User: The target is restriction endonuclease subunit S from Mycoplasmoides pneumoniae, possibly just one domain of it: MGEIAQKVLVGGEKPADFSKKKNEVYKYPILSNNSKAEEFLVYSKTFRVEEKSITVSARGTIGVVFYRDFAYLPAVSLICFVPKEEFDIRFLFHALRAIKFKKQGSATGQLTVAQFKEYGIHVPSLKKQKEIAAILDPLYSFFTDLNEGLPAEIELRKKQLDYYQNFLFNWIQKQKELVEQASTN

The starting design is a 94-residue minibinder: NKIIKKFINKKVKKKIQKNLKEMKKFLKIIEKIKVDSAEKKAEKDSLIKFGVKVIKGQADAVSDNKDKEDAIKIIKKFFKEEFIDQLTIFLISL

This is the structural model for those sequences.
Amino acid sequence: MGEIAQKVLVGGEKPADFSKKKNEVYKYPILSNNSKAEEFLVYSKTFRVEEKSITVSARGTIGVVFYRDFAYLPAVSLICFVPKEEFDIRFLFHALRAIKFKKQGSATGQLTVAQFKEYGIHVPSLKKQKEIAAILDPLYSFFTDLNEGLPAEIELRKKQLDYYQNFLFNWIQKQKELVEQASTN
Amino acid sequence: NKIIKKFINKKVKKKIQKNLKEMKKFLKIIEKIKVDSAEKKAEKDSLIKFGVKVIKGQADAVSDNKDKEDAIKIIKKFFKEEFIDQLTIFLISL
């Protein structure tokens, strides 16, 4: 792992100056070991990682792997891996997902950067990396869409529908009030 | 609300069927991968069997359930990140 990395780091303490809403000042997600692919809770003015990277949870459910294609500020218990340019990051994402990360020998139950670096990946030629990623990326997207994306889209559609139902109900109530006012002169 | 639920269920069913169709295409691609040993062929055949089981489980969930939200819960039971991981290990080994 260390031989293929441009850098490997772990997040620091979450800054006191953050926002629960993304805006022009607080632009960068703060990611922790519990952060998912989307819908971030907190935002920072600053980032520590702007490169394409792979994050690995170091506590809780250890070894949860996400690909990140945005700038972010890592918080505690999140390992951030930025590969050297000669490697295909999509291939490495899939390869890292296939690793079974272990707690063995850790008194805190955390995966350390040192332990992470000890895990090995068989890295074929760049051409083969791209070929493997080309097979795996669409398949992963289809599985992820069925398991995560589709439920999230359904929830979004329910919220939109609830909004329009409330809007229509309020509009009907307003029309009833206007009719009543007209009949009283 | 029944109309709304029916609309959501129809969109969910259509999306799942599209994804299953694409997954079947990927199994055909995997089947065509040439291997140079009986061991690699056995690994490939086992992966194909696993993929077919995943597709059948998801298809049955869509077919057997009136409420597609319940079908999604059952589909999550048959969601197989393990299939992707095993396929990854196999592809690297070639």
């Amino acid at each position: 792992m260390g031989e293929i990395a441009q850098k490997v780091l772990v997040g620091g303490e979450k800054p006191a100056d953050f926002s629960k809403k993304k805006n022009e000042v607080y632009k960068y997600p703060i990611l922790s070991n519990n952060s998912k692919a989307e819908e971030f809770l907190v935002y920072s003015k600053t980032f520590r990682v702007e490169e394409k990277s792979i994050t690995v949870s170091a506590r809780g459910t250890i070894g949860v792997v996400f690909y990140r294609d945005f700038a972010y500020l890592p918080a505690v218990s999140l390992i951030c891996f930025v590969p050297k340019e000669e490697f295909d990051i999509r291939f490495l994402f899939h390869a890292l997902r296939a690793i079974k990360f272990k707690k063995q020998g850790s008194a805190t139950g955390q995966l350390t950067v040192a332990q992470f670096k000890e895990y090995g990946i068989h890295v074929p030629s760049l051409k083969k990396q791209k070929e493997i990623a080309a097979i795996l990326d669409p398949l992963y997207s289809f599985f992820t869409d069925l398991n995560e994306g589709l439920p999230a889209e359904i929830e979004l559609r329910k919220k939109q529908l609830d909004y329009y139902q409330n809007f229509l109900f309020n509009w009907i109530q307003k029309q009833k009030e206007l009719v009543e006012q007209a009949s009283t002169n | 609300n029944k109309i709304i639920k029916k609309f959501i269920n129809k969109k969910v069913k259509k999306k799942i069927q599209k994804n299953l169709k694409e997954m079947k295409k990927f199994l055909k691609i995997i089947e065509k991968i040439k291997v140079d040993s009986a061991e690699k062929k056995a690994e490939k055949d086992s992966l194909i069997k696993f993929g077919v089981k995943v597709i059948k489980g998801q298809a049955d969930a869509v077919s057997d359930n009136k409420d597609k939200e319940d079908a999604i819960k059952i589909i999550k039971k048959f969601f197989k990140e393990e299939f992707i991981d095993q396929l990854t290990i196999f592809l690297i080994s070639l």

Where does it sit?

Expert: Mainly along a helical, largely hydrophobic stretch of the target from I132 to Q165, and on a patch around F91, R97 and A98. Binder helices 1 and 4 supply most contacts. Every structure and outcome here is computed, not measured. Changed residues are the binder's, and the partners they touch are the target's.

User: What about K2M with K80L? K2 has no steady contact, and K80 grazes target F143.

Expert: Predicted affinity is higher, making this the baseline, the best design so far. L80 packs on F143 while M2 stays uninvolved, so a nonpolar side chain against that ring is the likelier cause.

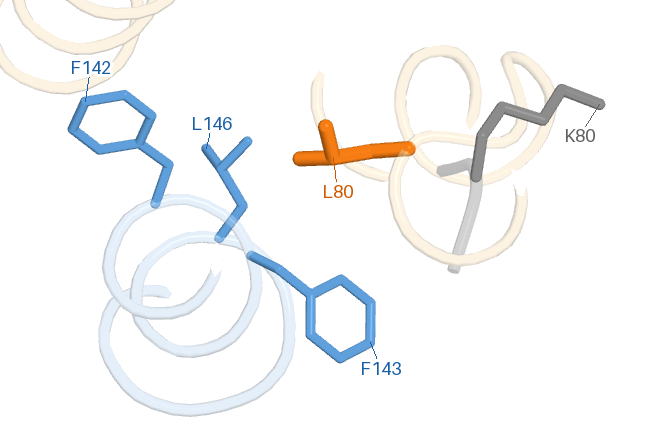
K80L near target F142, F143 and L146, with the old side chain gray, the new orange and target residues blue. Dashes in these pictures mark polar contacts in a single prediction; the text goes by what most predictions agree on, which may be fewer bonds.

User: And K68M, E81D and D85I? K68 has no lasting partner. Both acids form salt bridges with target R97, with E81 also touching F143 and D85 touching A98.

Expert: Computed binding goes up, and all three carry forward. D81 keeps both contacts, I85 gives up its bridge but packs on A98, and M68 remains free. Isoleucine may suit the nonpolar alanine better, though no change is isolated.

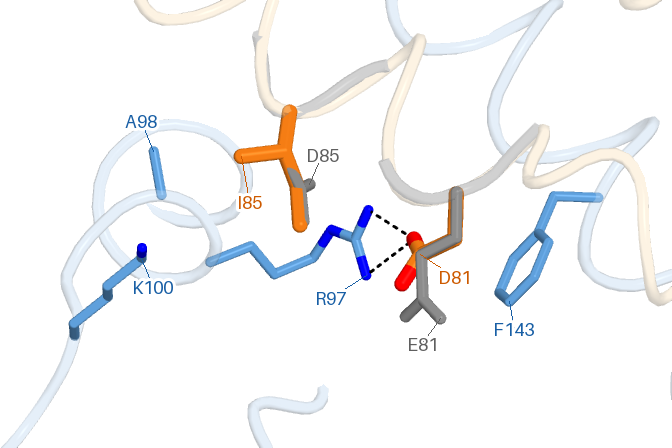
E81D and D85I with target R97, A98, K100 and F143.

User: E22 rests on target F142, and I89 on A98. What do E22I and I89Q do?

Expert: They are predicted to be tolerated, with no clear gain, so the baseline stays. I22 shifts to P138, and Q89 hydrogen-bonds to the A98 backbone, perhaps replacing the lost packing.

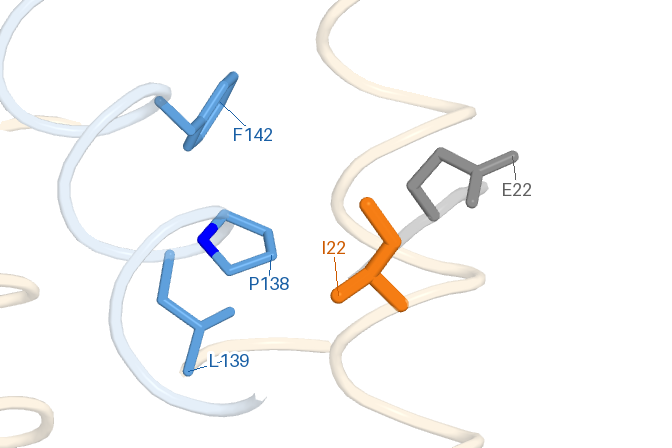
E22I beside target P138, L139 and F142.

User: How about K15Q, N19D, I85T and L87Q? K15 touches target L150, I85 A98 and L87 L136, while N19 contacts F142 and hydrogen-bonds to D145.

Expert: This variant is predicted to bind far more weakly. Q15 and T85 keep their partners, but D19 puts a negative charge near D145, and Q87 hardly reaches L136. Repulsion and poorer packing may both contribute.

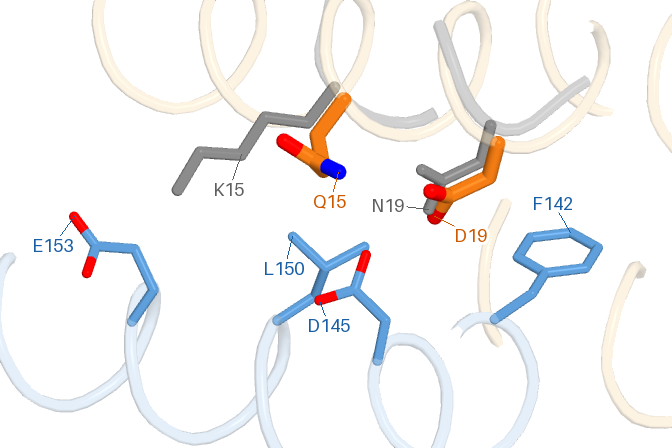
N19D and K15Q with target F142, D145, L150 and E153.

User: What of N19Y, E22Q, I85S and L91I? N19 and E22 lie on target F142, I85 on A98, and L91 against I132, I135 and L136.

Expert: Computed binding goes down sharply. Y19 adds L146 but drops the D145 hydrogen bond, and Q22 stays on F142. S85 loses A98, I91 loses I132, and binder D81 loses its salt bridge. A weakened helix 4 contact surface is a plausible cause.

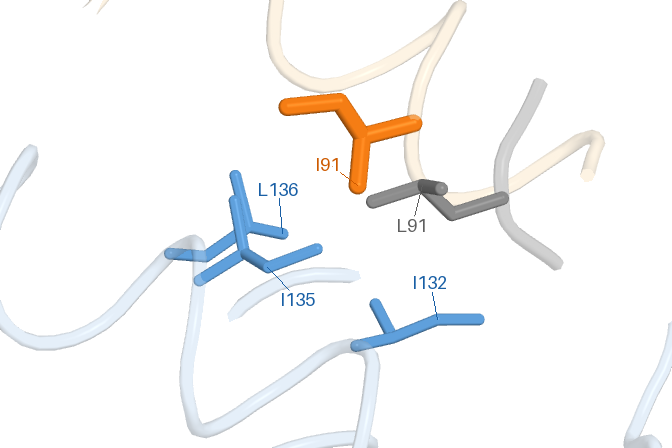
L91I beside target I132, I135 and L136.

User: Suppose we take I4E and D81E. I4 packs on target L161, and D81 pairs with R97 and touches F143.

Expert: Predicted affinity is about the same, and neither is kept. E4 lets go of L161, while E81 preserves the bridge and adds packing on R97. Either acid seems workable at 81 here.

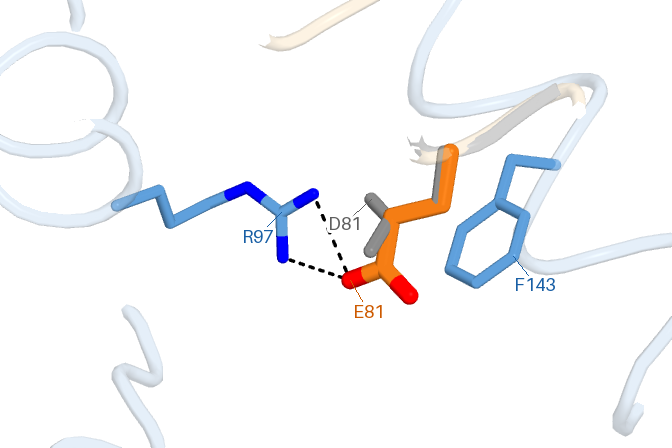
D81E with target R97 and F143.

User: And N1I with I89K? N1 brushes target L161 and Q165, and I89 sits on A98.

Expert: The pair is predicted to be damaging. I1 packs on both its neighbors and K89 still meets A98, so the contacts don't explain the loss.

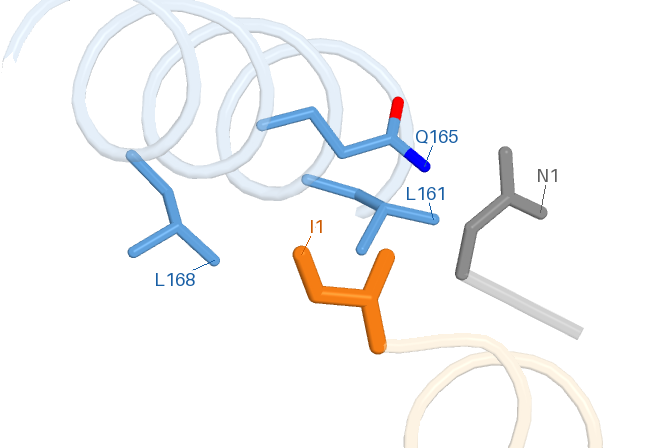
N1I near target L161, Q165 and L168, with the old binder laid onto the new pose.

User: What happens with F7I and F26L? F7 has no steady partner, and F26 lies on target P138 and L139.

Expert: The design is predicted to bind more tightly and becomes the baseline. I7 stays out of contact, L26 moves to I135, and binder M23 trades F142 for L139. The smaller leucine may let helix 1 settle better.

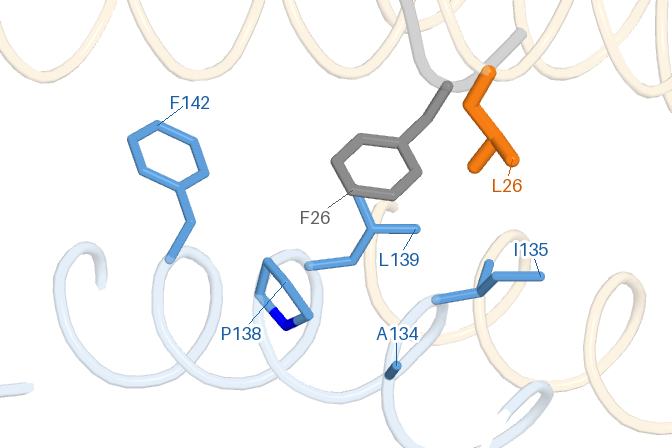
F26L among target A134, I135, P138, L139 and F142.

User: How do N1H, I16Y and D81M fare? N1 grazes target L161, I16 touches F142, and D81 meets R97 and F143.

Expert: Predicted affinity is lower. H1 has no steady contact, and Y16 adds L146. M81 packs on R97, Y140 and F143 but cannot form a salt bridge, which may outweigh the added packing.

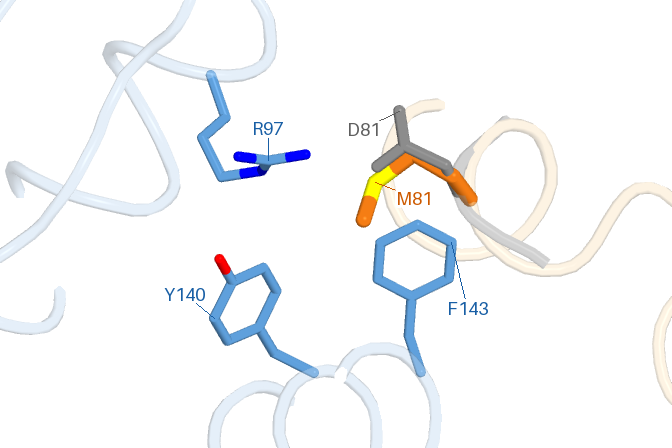
D81M with target R97, Y140 and F143.

User: And N1L with L87Y? N1 is just within reach of target L161, and L87 packs on L136.

Expert: Computed binding goes down a long way. L1 packs on L161 and Y87 on I135 and L136, but binder M23 loses L139. Tyrosine may be too bulky or polar for this aliphatic patch. Like the earlier glutamine, though, it isn't tested alone.

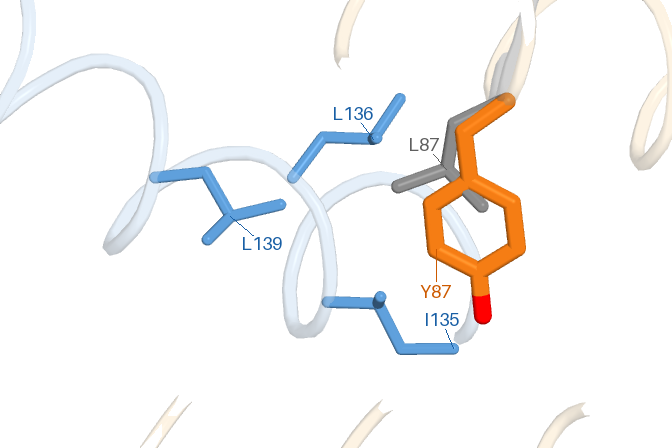
L87Y beside target I135, L136 and L139.

User: What about N1H with I4E? In this baseline, N1 only skims target L161, and I4 skims R157.

Expert: Predicted binding is essentially unchanged, so the baseline stands. Both new residues pack on L161, and H1 hydrogen-bonds to Q165. Contacts at this tip seem to count for little.

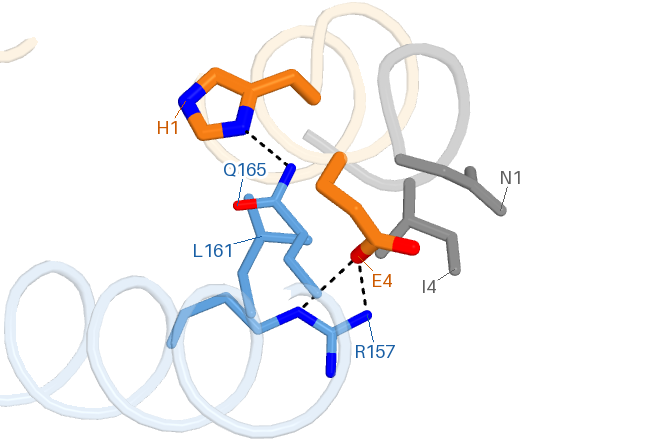
N1H and I4E with target R157, L161 and Q165.

User: T88 packs on target H94 and L136, and I92 on F91 and A95. What do T88D and I92Y do?

Expert: They are predicted to be severely damaging. The binder has no reliable modelled placement, so new contacts can't be read. Burying a charge beside L136 or crowding F91 with a large ring could be responsible.

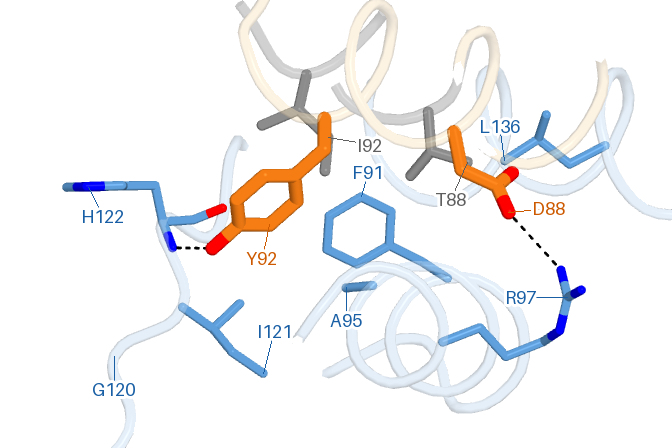
I92Y and T88D with target F91, A95, R97, G120, I121, H122 and L136.

User: How about N1F and I84V? N1 lightly touches target L161, and I84 rests on L139.

Expert: The variant is predicted to bind more weakly. F1 packs on L161 and Q165, and V84 keeps L139. Valine may fill the space less well, but the contacts show no clear cause.

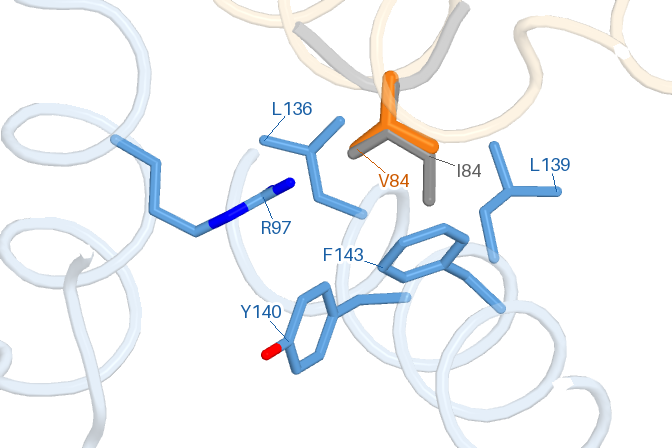
I84V among target R97, L136, L139, Y140 and F143.

User: And N1V, K15M and L26S? N1 brushes target L161, K15 brushes F142 and L150, and L26 packs on I135.

Expert: Computed binding goes down. V1 makes only glancing contacts, M15 packs on L150, and S26 shifts to L139. Small, polar serine probably covers this hydrophobic spot poorly.

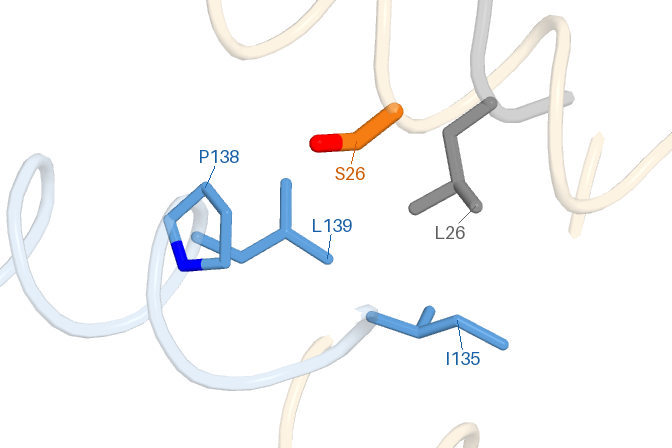
L26S near target I135, P138 and L139.

User: What comes of K11I, K15F, Q58M and K77P? K11 grazes target E153, K15 grazes F142 and L150, Q58 grazes F142, and K77 has no steady contact.

Expert: The set is predicted to be advantageous and becomes the baseline. I11 packs on R157, and F15 spans F142, D145, L146 and L150. M58 meets F142 and L146, while P77 meets F143, L146 and N147. Together they seem to enclose the hydrophobic ridge around L146, though the credit can't be divided.

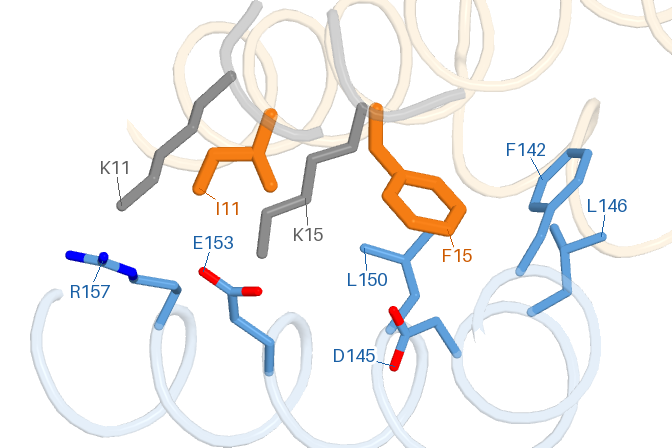
K15F and K11I with target F142, D145, L146, L150, E153 and R157.

User: And N1I with D81E? N1 now skims target Q165, while D81 still meets R97 and F143.

Expert: Predicted affinity is lower. I1 packs on L161 and Q165 and E81 keeps the bridge, but binder M58 loses L146 and binder F83 loses L139. D81E appears in a tolerated variant and N1I in a damaging one, which casts suspicion on I1 without settling it.

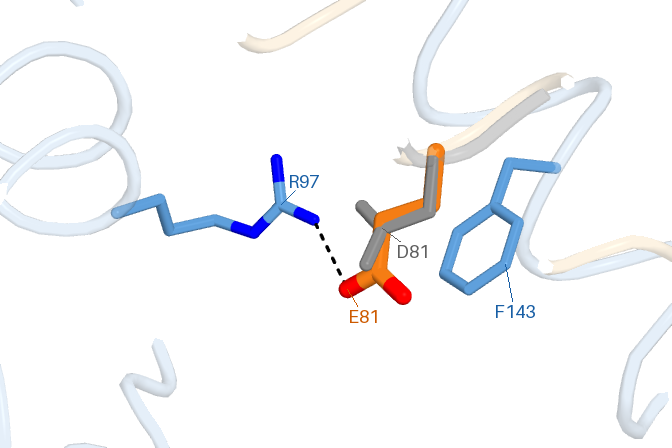
D81E beside target R97 and F143.

User: What about I72V and L91Q? I72 touches target L150, and L91 touches I132, I135 and L136.

Expert: This pair is predicted to bind more weakly. V72 keeps L150, but Q91 retains only I132. As with isoleucine earlier, the replacement covers less of the cluster, suggesting that leucine's shape matters along with its hydrophobicity.

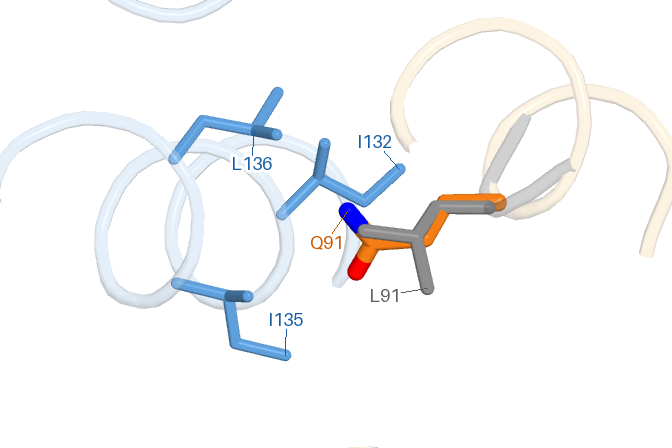
L91Q with target I132, I135 and L136.

User: And V12T with P77K? V12 packs on target L150 and I154, and P77 on F143, L146 and N147.

Expert: Computed binding goes down steeply. T12 barely reaches its partners, K77 has none, and binder L20, M23 and L26 lose contacts too. Polar replacements at these two points may loosen helix 1 as a whole.

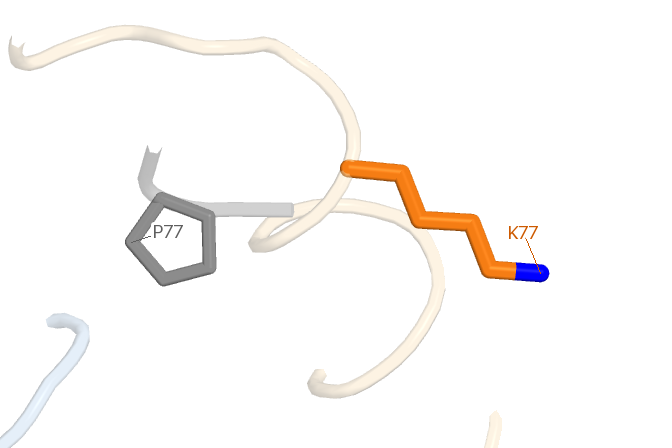
P77K, with the old binder laid onto the new pose and no target residue close enough to draw.

User: Which design is best overall?

Expert: The one carrying K2M, F7I, K11I, K15F, F26L, Q58M, K68M, K77P, K80L, E81D and D85I. It has a confidently modelled interface and is predicted to bind far more tightly than the start: NMIIKKIINKIVKKFIQKNLKEMKKLLKIIEKIKVDSAEKKAEKDSLIKFGVKVIKGMADAVSDNKDMEDAIKIIKPFFLDEFIIQLTIFLISL

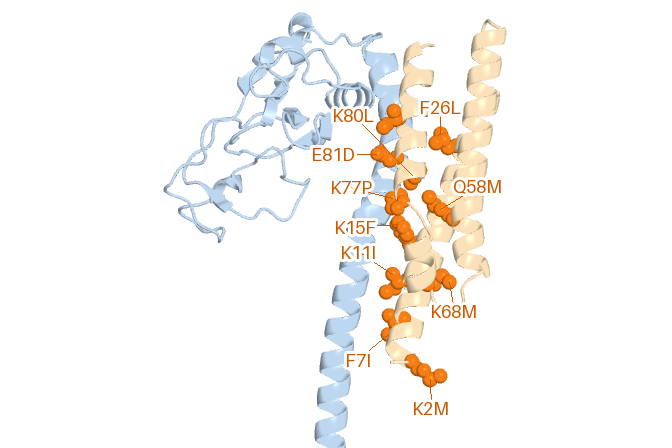
The final complex, with the target pale blue, the binder pale orange and side chains that differ from the start as orange spheres.

User: So what does this target want from a binder?

Expert: The predictions favor nonpolar cover along its hydrophobic stretch, though changes come in groups, so each preference is an inference. Binder V12, F15, M58, P77 and L80 surround target F142, F143, L146, L150 and I154. Medium aliphatic side chains, binder L26, I84, L87 and L91, suit target I132, I135, L136 and L139. Binder I85, T88 and I92 fit around target A98, H94 and F91, and an acid at 81 pairs with target R97.

They disfavor polar replacements at binder 12, 26, 85, 87 and 91, lysine at 77, an acid at 19 or 88, and tyrosine at 87 or 92. Hydrophobic residues at position 1 appear only in variants with lower predicted affinity, even when they add contacts.